The target is an ACB domain-containing protein.

Target sequence: MSAADFEAAVAYVRSLPKDGPVQLDNAAKLQFYSLYKQATEGDVTGSQPWAVQVEARAKWDAWNSCKGMKSEDAKAAYVQRLIEVTSQKGHPWNPA

Starting binder sequence: DSDEEEEFEIAILAMRYDVDDEEDAAFILQYFRQFAAQFLASGGTEEELDAIFDEILERAKAEAKKRRKKKKKQ

Predicted starting complex, target first:
Amino acid sequence: MSAADFEAAVAYVRSLPKDGPVQLDNAAKLQFYSLYKQATEGDVTGSQPWAVQVEARAKWDAWNSCKGMKSEDAKAAYVQRLIEVTSQKGHPWNPA
Amino acid sequence: DSDEEEEFEIAILAMRYDVDDEEDAAFILQYFRQFAAQFLASGGTEEELDAIFDEILERAKAEAKKRRKKKKKQ
């Protein structure tokens, strides 16, 4: 898996049309978020948000679950997850 | 783009706390915001608020269910 593959996968996810055939569920959106943060920023920073801050806490917890994962591994996991999700939805995306 | 962020937070709430009804999830989110604002304004701390979160969640779920049942009677 190349660095270009990761960058292409990120661009694809960011460009997904709201009304298109590929719709990411919210668990998948959190997973992509957490892998992106781990890949680009490393281990989670800051304190766990308080529980009533539902989105902030979920994002922090998802990122924290990736703690210790190397950048290359997080990038590979991001790419692999996109391949899986798009294939499952009948609109496969693959790295060039 | 606060409307998309709001929809996402409602969906995340529904997923994390096993809330089946999207309107219930939206009600619970608003309940959290109002409860937190009043609690902090009354001199409570974030630490204290977080310590009682499970109780806040259960109360919010109960209130959401009451609201939904009241709407069905109309």
């Amino acid at each position: 898996m190349s660095a270009a593959d990761f960058e292409a996968a990120v661009a694809y996810v960011r460009s997904l049309p709201k009304d298109g055939p590929v719709q990411l569920d919210n668990a998948a959106k959190l997973q992509f978020y957490s892998l992106y943060k781990q890949a680009t920023e490393g281990d989670v920073t800051g304190s766990q948000p308080w529980a009533v801050q539902v989105e902030a806490r979920a994002k922090w917890d998802a990122w924290n679950s990736c703690k210790g994962m190397k950048s290359e591994d997080a990038k590979a996991a991001y790419v692999q997850r996109l391949i899986e999700v798009t294939s499952q939805k009948g609109h496969p995306w693959n790295p060039a | 783009d606060s409307d998309e962020e709001e929809e996402f937070e409602i969906a995340i709430l529904a997923m994390r706390y096993d809330v089946d009804d999207e309107e219930d999830a939206a009600f619970i989110l608003q309940y959290f915001r109002q409860f937190a604002a009043q609690f902090l304004a009354s001199g409570g701390t974030e630490e204290e608020l977080d310590a009682i979160f499970d109780e806040i969640l259960e109360r919010a779920k109960a209130e959401a269910k009451k609201r939904r049942k009241k709407k069905k009677k109309q």

All structures and binding outcomes described here are computed predictions, not measurements.

The first variant combines Arg16→Lys, Ser42→Ala and Glu48→Gln, and it ranks worse than the starting binder. Arg16, in the binder's first helix, lies against target Ala58 and forms a salt bridge with target Asp61, though it is also near the target's like-charged Arg57. The other two positions make no steady contact. The variant cannot be placed reliably on the target, and no single mutation can be blamed.

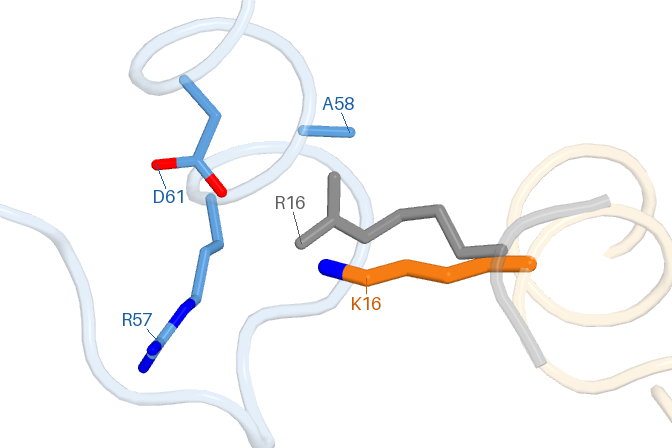
Arg16→Lys beside target Arg57, Ala58 and Asp61, with the old side chain gray, the new one orange and target residues blue. Only one of the repeated predictions is pictured each time, with dashes for its possible hydrogen bonds; the text follows the consensus of the predictions, so the two can differ.

With Ala11→Ser, in the first helix, predicted affinity falls. Alanine only grazes target Asn26, whereas serine hydrogen-bonds to it. The added bond does not explain the loss.

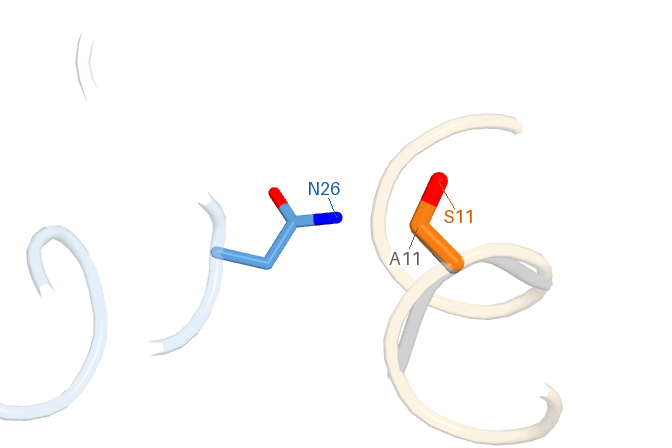
Ala11→Ser beside target Asn26.

Ala11→Met ranks far worse. The light touch on target Asn26 gives way to an uncertain binding arrangement, which suggests there is little room here for a long side chain.

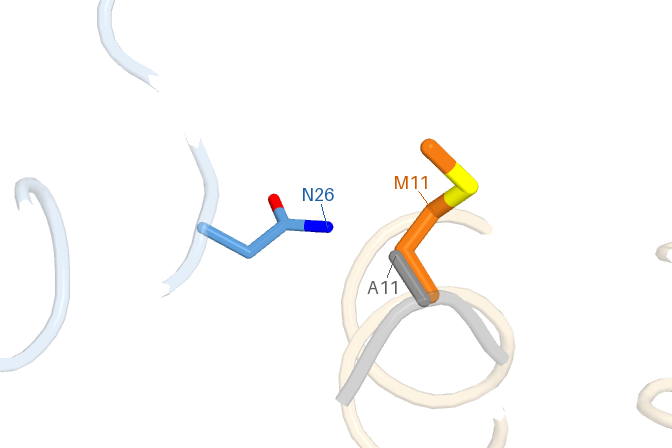
Ala11→Met beside target Asn26.

Glu46→Ser, in the third helix, strengthens predicted binding and becomes the running best. Both side chains rest against target Trp50. A small, neutral residue may be an easier neighbour for the indole ring than a carboxylate, which prefers to stay hydrated.

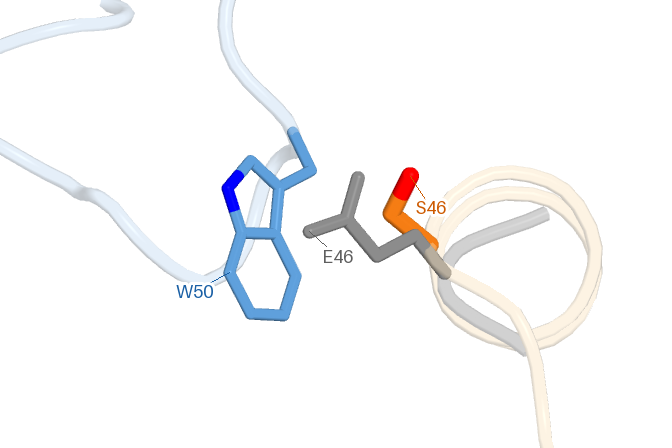
Glu46→Ser beside target Trp50.

Phe8→Asn ranks worse than the new running best. From the first helix, the phenyl ring covers target Asn26, Lys29 and Glu55, while asparagine only brushes Glu55. Binder Ile12 also shifts from target Leu30 to Glu55. Losing the ring's broad packing surface is the likely cost.

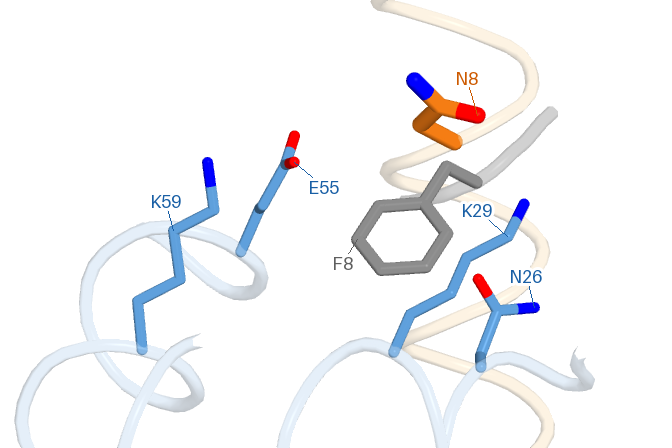
Phe8→Asn among target Asn26, Lys29, Glu55 and Lys59.

For Met15→Glu, in the first helix, predicted binding is weaker. Methionine's contact with target Ala27 is exchanged for packing and a hydrogen bond with target Asn26. Binder Ile12 again moves from Leu30 to Glu55 on the target, and binder Leu49 loses target Val52. In this setting the new bond apparently does not repay the lost nonpolar contacts.

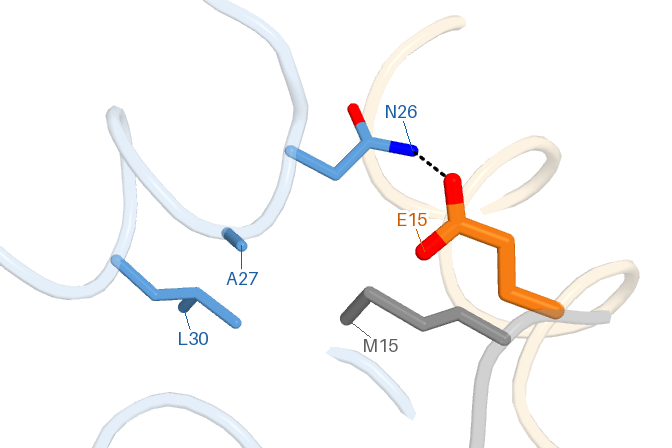
Met15→Glu near target Asn26, Ala27 and Leu30.

When Glu9→Val, Met15→Phe and Leu49→Val come together, predicted affinity falls sharply. In the running best, Glu9 hydrogen-bonds to the backbone of target Val54 and Glu55, Met15 meets target Ala27, and Leu49 in the third helix lies on target Trp50 and Val52. Valine's side chain cannot make Glu9's bonds, but with three mutations and no dependable structure the cause stays open.

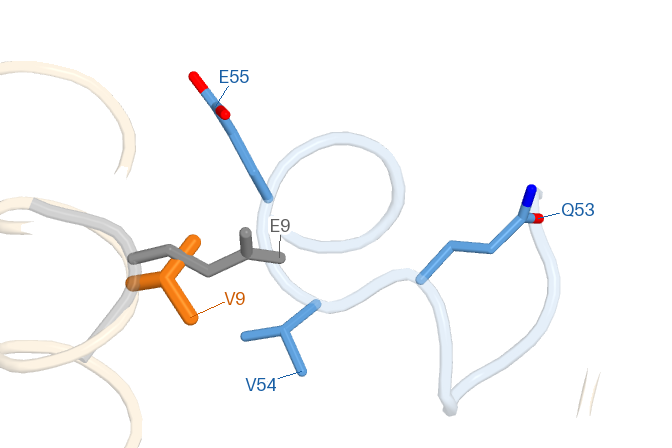
Glu9→Val near target Gln53, Val54 and Glu55.

Glu7→Ala, Ile12→Leu and Ala36→Gly leave the ranking about unchanged and are not kept. Position 7 has no steady contact either way, and leucine at 12 meets target Glu55 in place of Leu30. In the second helix, glycine at 36 only skims target Trp50 and Val52, where alanine packed on Trp50. Binder Phe39 gains target Trp50 and binder Leu49 gains target Ala51, so gains and losses may cancel.

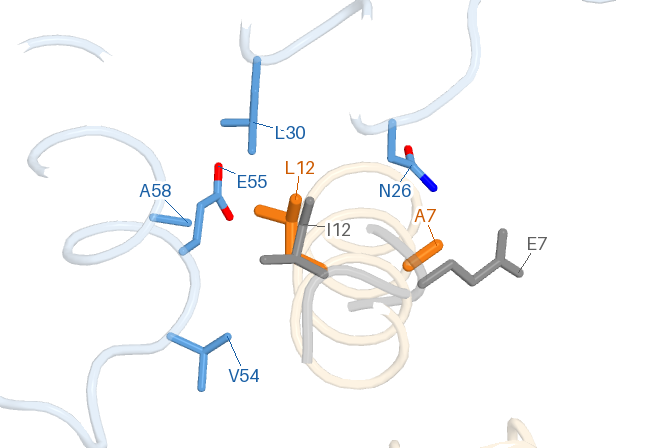
Ile12→Leu and Glu7→Ala with target Asn26, Leu30, Val54, Glu55 and Ala58.

The variant carrying Ala11→Ser, Met15→Glu and Arg16→Lys ranks better, and all three mutations join Ser46 in the running best. Ser11 and Glu15 both hydrogen-bond to target Asn26. Lys16 gives up target Ala58 and Asp61 while staying near Arg57. Binder Phe8 takes over target Leu30 from binder Ile12, which gains target Glu55 and Ala58, and binder Leu49 loses target Val52.

The serine and the glutamate each rank worse alone, and the lysine appears earlier in a losing combination. Their value therefore seems to depend on context, perhaps because together they let the first helix settle differently.

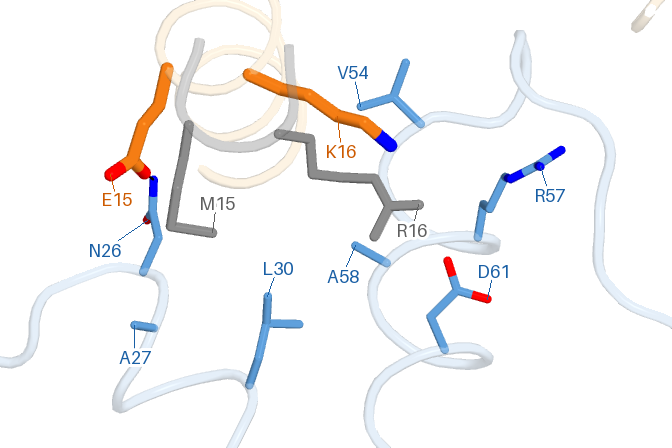
Arg16→Lys and Met15→Glu with target residues including Asn26, Ala27, Arg57, Ala58 and Asp61.

Phe8→Tyr, Ser11→Leu and Leu40→Gln make predicted binding much weaker. No trustworthy arrangement emerges, so only the old contacts offer clues. The mutations add a hydroxyl to a well-packed ring, remove the hydroxyl that bonds to target Asn26, and replace a second-helix leucine lying on target Trp50. Crowding at 11 would fit the methionine result, but it is not isolated here.

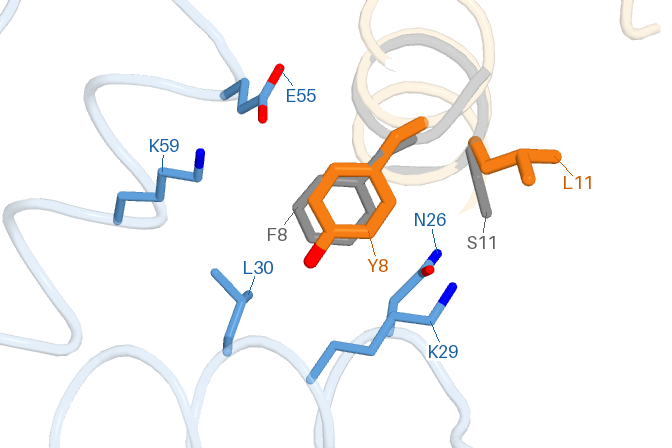
Phe8→Tyr and Ser11→Leu with target Asn26, Lys29, Leu30, Glu55 and Lys59.

Glu4→Asp, Ser11→Thr and Leu40→Phe together rank far worse. Asp4, in the binder's opening loop, keeps the salt bridge to target Lys18 but no longer packs against it. Thr11 still hydrogen-bonds to target Asn26 and adds a backbone bond. Phe40 loses target Trp50, as does binder Leu49. Since the polar links survive, lost packing is the more plausible cause.

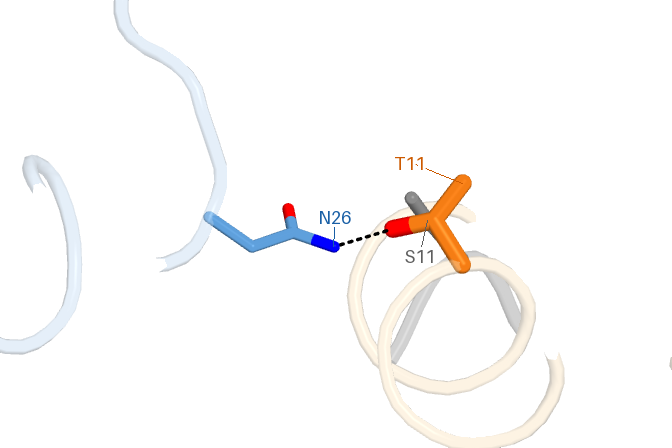
Ser11→Thr beside target Asn26.

Asp50→His, in the third helix, brings a large fall in predicted affinity. Aspartate makes a salt bridge to target Arg57, hydrogen-bonds to the backbone of target Ala51 and sits against target Trp50. With histidine the binder's placement is unresolved. A compact negative charge probably suits this site in a way that a larger, mostly neutral ring cannot.

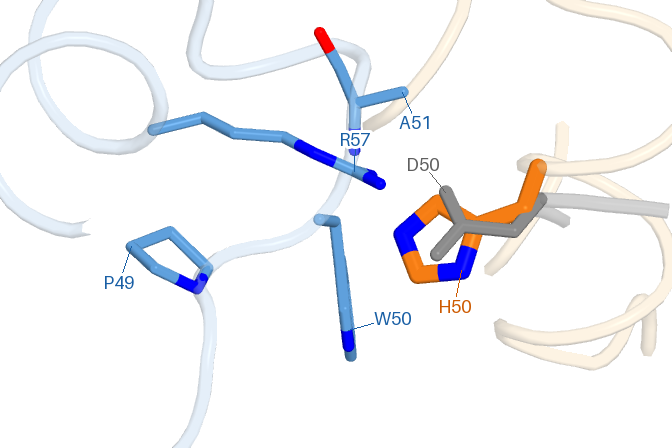
Asp50→His near target Pro49, Trp50, Ala51 and Arg57.

With Ile12→Tyr, predicted binding is far weaker. Tyrosine keeps target Val54 and Ala58 but trades Glu55 for Leu30. Elsewhere in the binder, Leu29 gains target Val54, Lys16 moves away from target Arg57, and Ser46 loses a hydrogen bond it makes to target Trp50 in the running best. The bulky ring may shift the binder's seating, though the contacts do not clearly account for so large a loss.

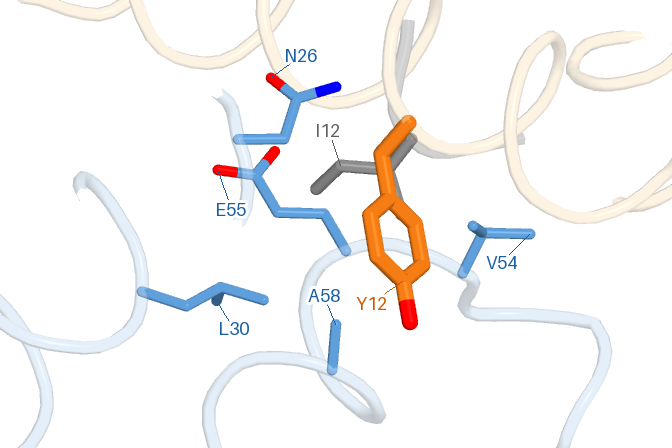
Ile12→Tyr among target Asn26, Leu30, Val54, Glu55 and Ala58.

A variant with Glu7→Tyr, Ser11→Tyr and Ser46→Tyr ranks far worse. Before the change, Glu7 only just reaches target Lys18, while the serines hydrogen-bond to target Asn26 and Trp50. Afterwards the complex is too uncertain to read. Large rings may not fit where the serines sit, but their effects cannot be separated.

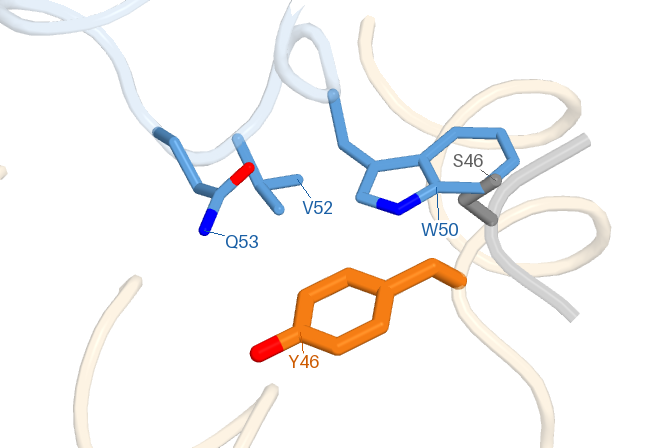
Ser46→Tyr near target Trp50, Val52 and Gln53.

Leu40→Lys raises predicted affinity and is carried forward. Lysine stays against target Trp50, binder Phe39 joins it there, and binder Leu49 regains target Val52. Binder Lys16 is no longer close to target Arg57, while Ser46 loses its hydrogen bond. Lysine's flexible chain can lie along an indole and its charge can interact with the ring face, either of which may help here.

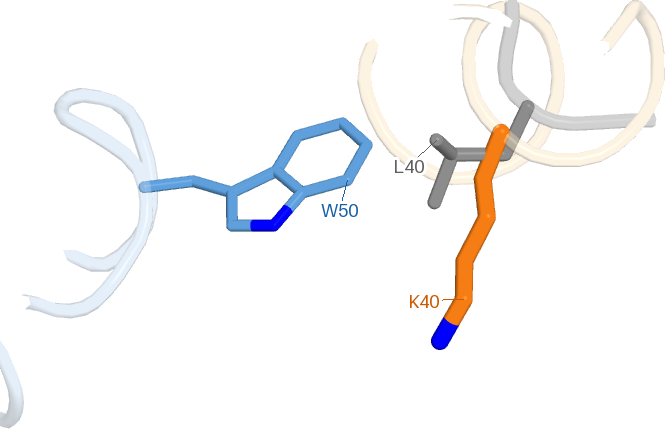
Leu40→Lys beside target Trp50.

Adding Asp20→Lys, Ala36→Gly and Arg67→Asn makes predicted binding stronger and gives a new running best. Neither loop position 20 nor third-helix position 67 has a steady target contact before or after. Gly36 keeps a faint touch on target Val52 but not Trp50, and binder Asp50 loses its bond to the backbone of target Ala51. These contacts do not explain the gain.

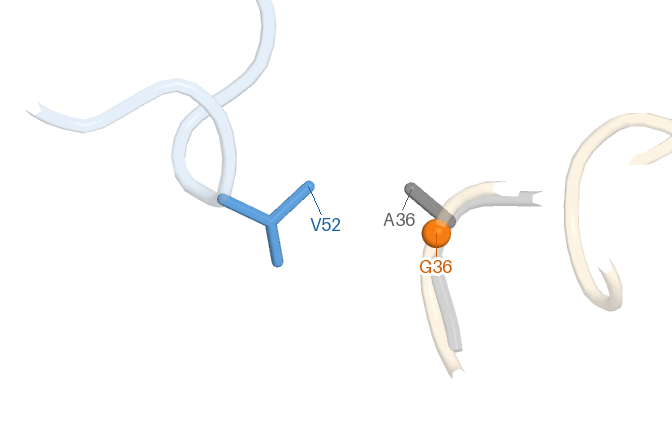
Ala36→Gly beside target Val52.

With Ile12→Leu alone, predicted affinity holds about level, and isoleucine stays. Leucine retains target Glu55 but contacts Asn26 and Leu30 in place of Val54 and Ala58. An aliphatic side chain of this size seems able to pack in either direction.

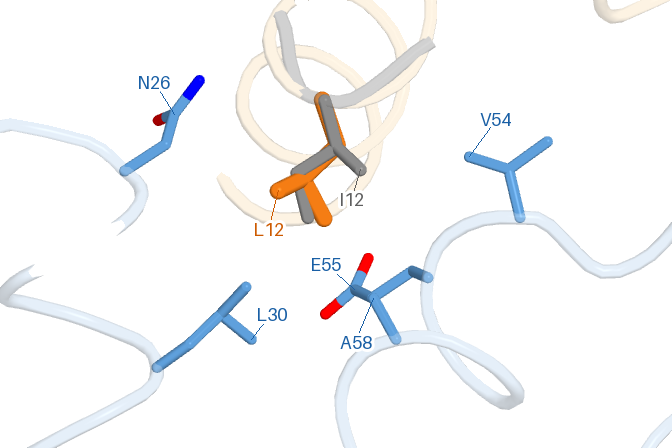
Ile12→Leu among target Asn26, Leu30, Val54, Glu55 and Ala58.

The best design overall carries Ala11→Ser, Met15→Glu, Arg16→Lys, Asp20→Lys, Ala36→Gly, Leu40→Lys, Glu46→Ser and Arg67→Asn. It ranks far better than the start, and its interface is predicted with confidence.

Final binder sequence: DSDEEEEFEISILAEKYDVKDEEDAAFILQYFRQFGAQFKASGGTSEELDAIFDEILERAKAEAKKNRKKKKKQ

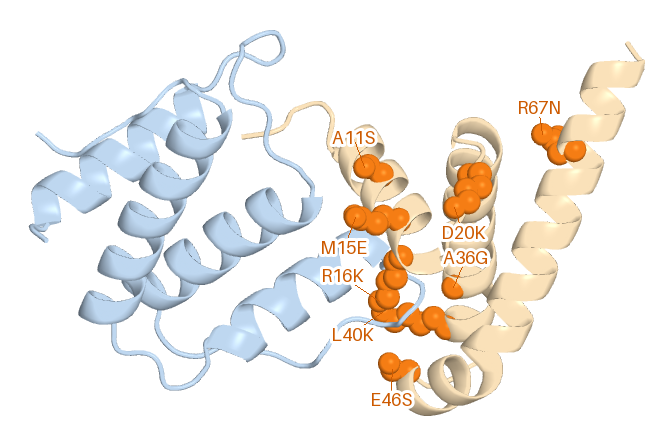
The whole final complex, with the target pale blue, the binder pale orange and side chains that differ from the start as orange spheres.

The predictions favor a binder whose first helix spans the target's helical surface around Asn26 and Glu55. That means a broad ring such as Phe at binder position 8 and a medium aliphatic residue, Ile or Leu, at 12. Target Asn26 is best met by Ser11 and Glu15, which are favored together with Lys16 but not singly. Binder Glu9 bonds to the backbone of target Val54 and Glu55, and binder Glu4 pairs with target Lys18. Both look worth keeping, although neither is tested alone.

The second and third helices should enclose the target's Trp50–Val52 loop. Here the predictions favor Lys at binder position 40, a small Ser at 46, and Asp at 50 facing target Arg57, with Phe32, Phe39, Leu49 and Phe53 supplying nonpolar contact. They disfavor bulk at 11, tyrosine at 12, a small polar residue at 8, histidine in place of Asp50, and combinations that strip packing from target Trp50. An added hydrogen bond alone does not ensure stronger predicted binding.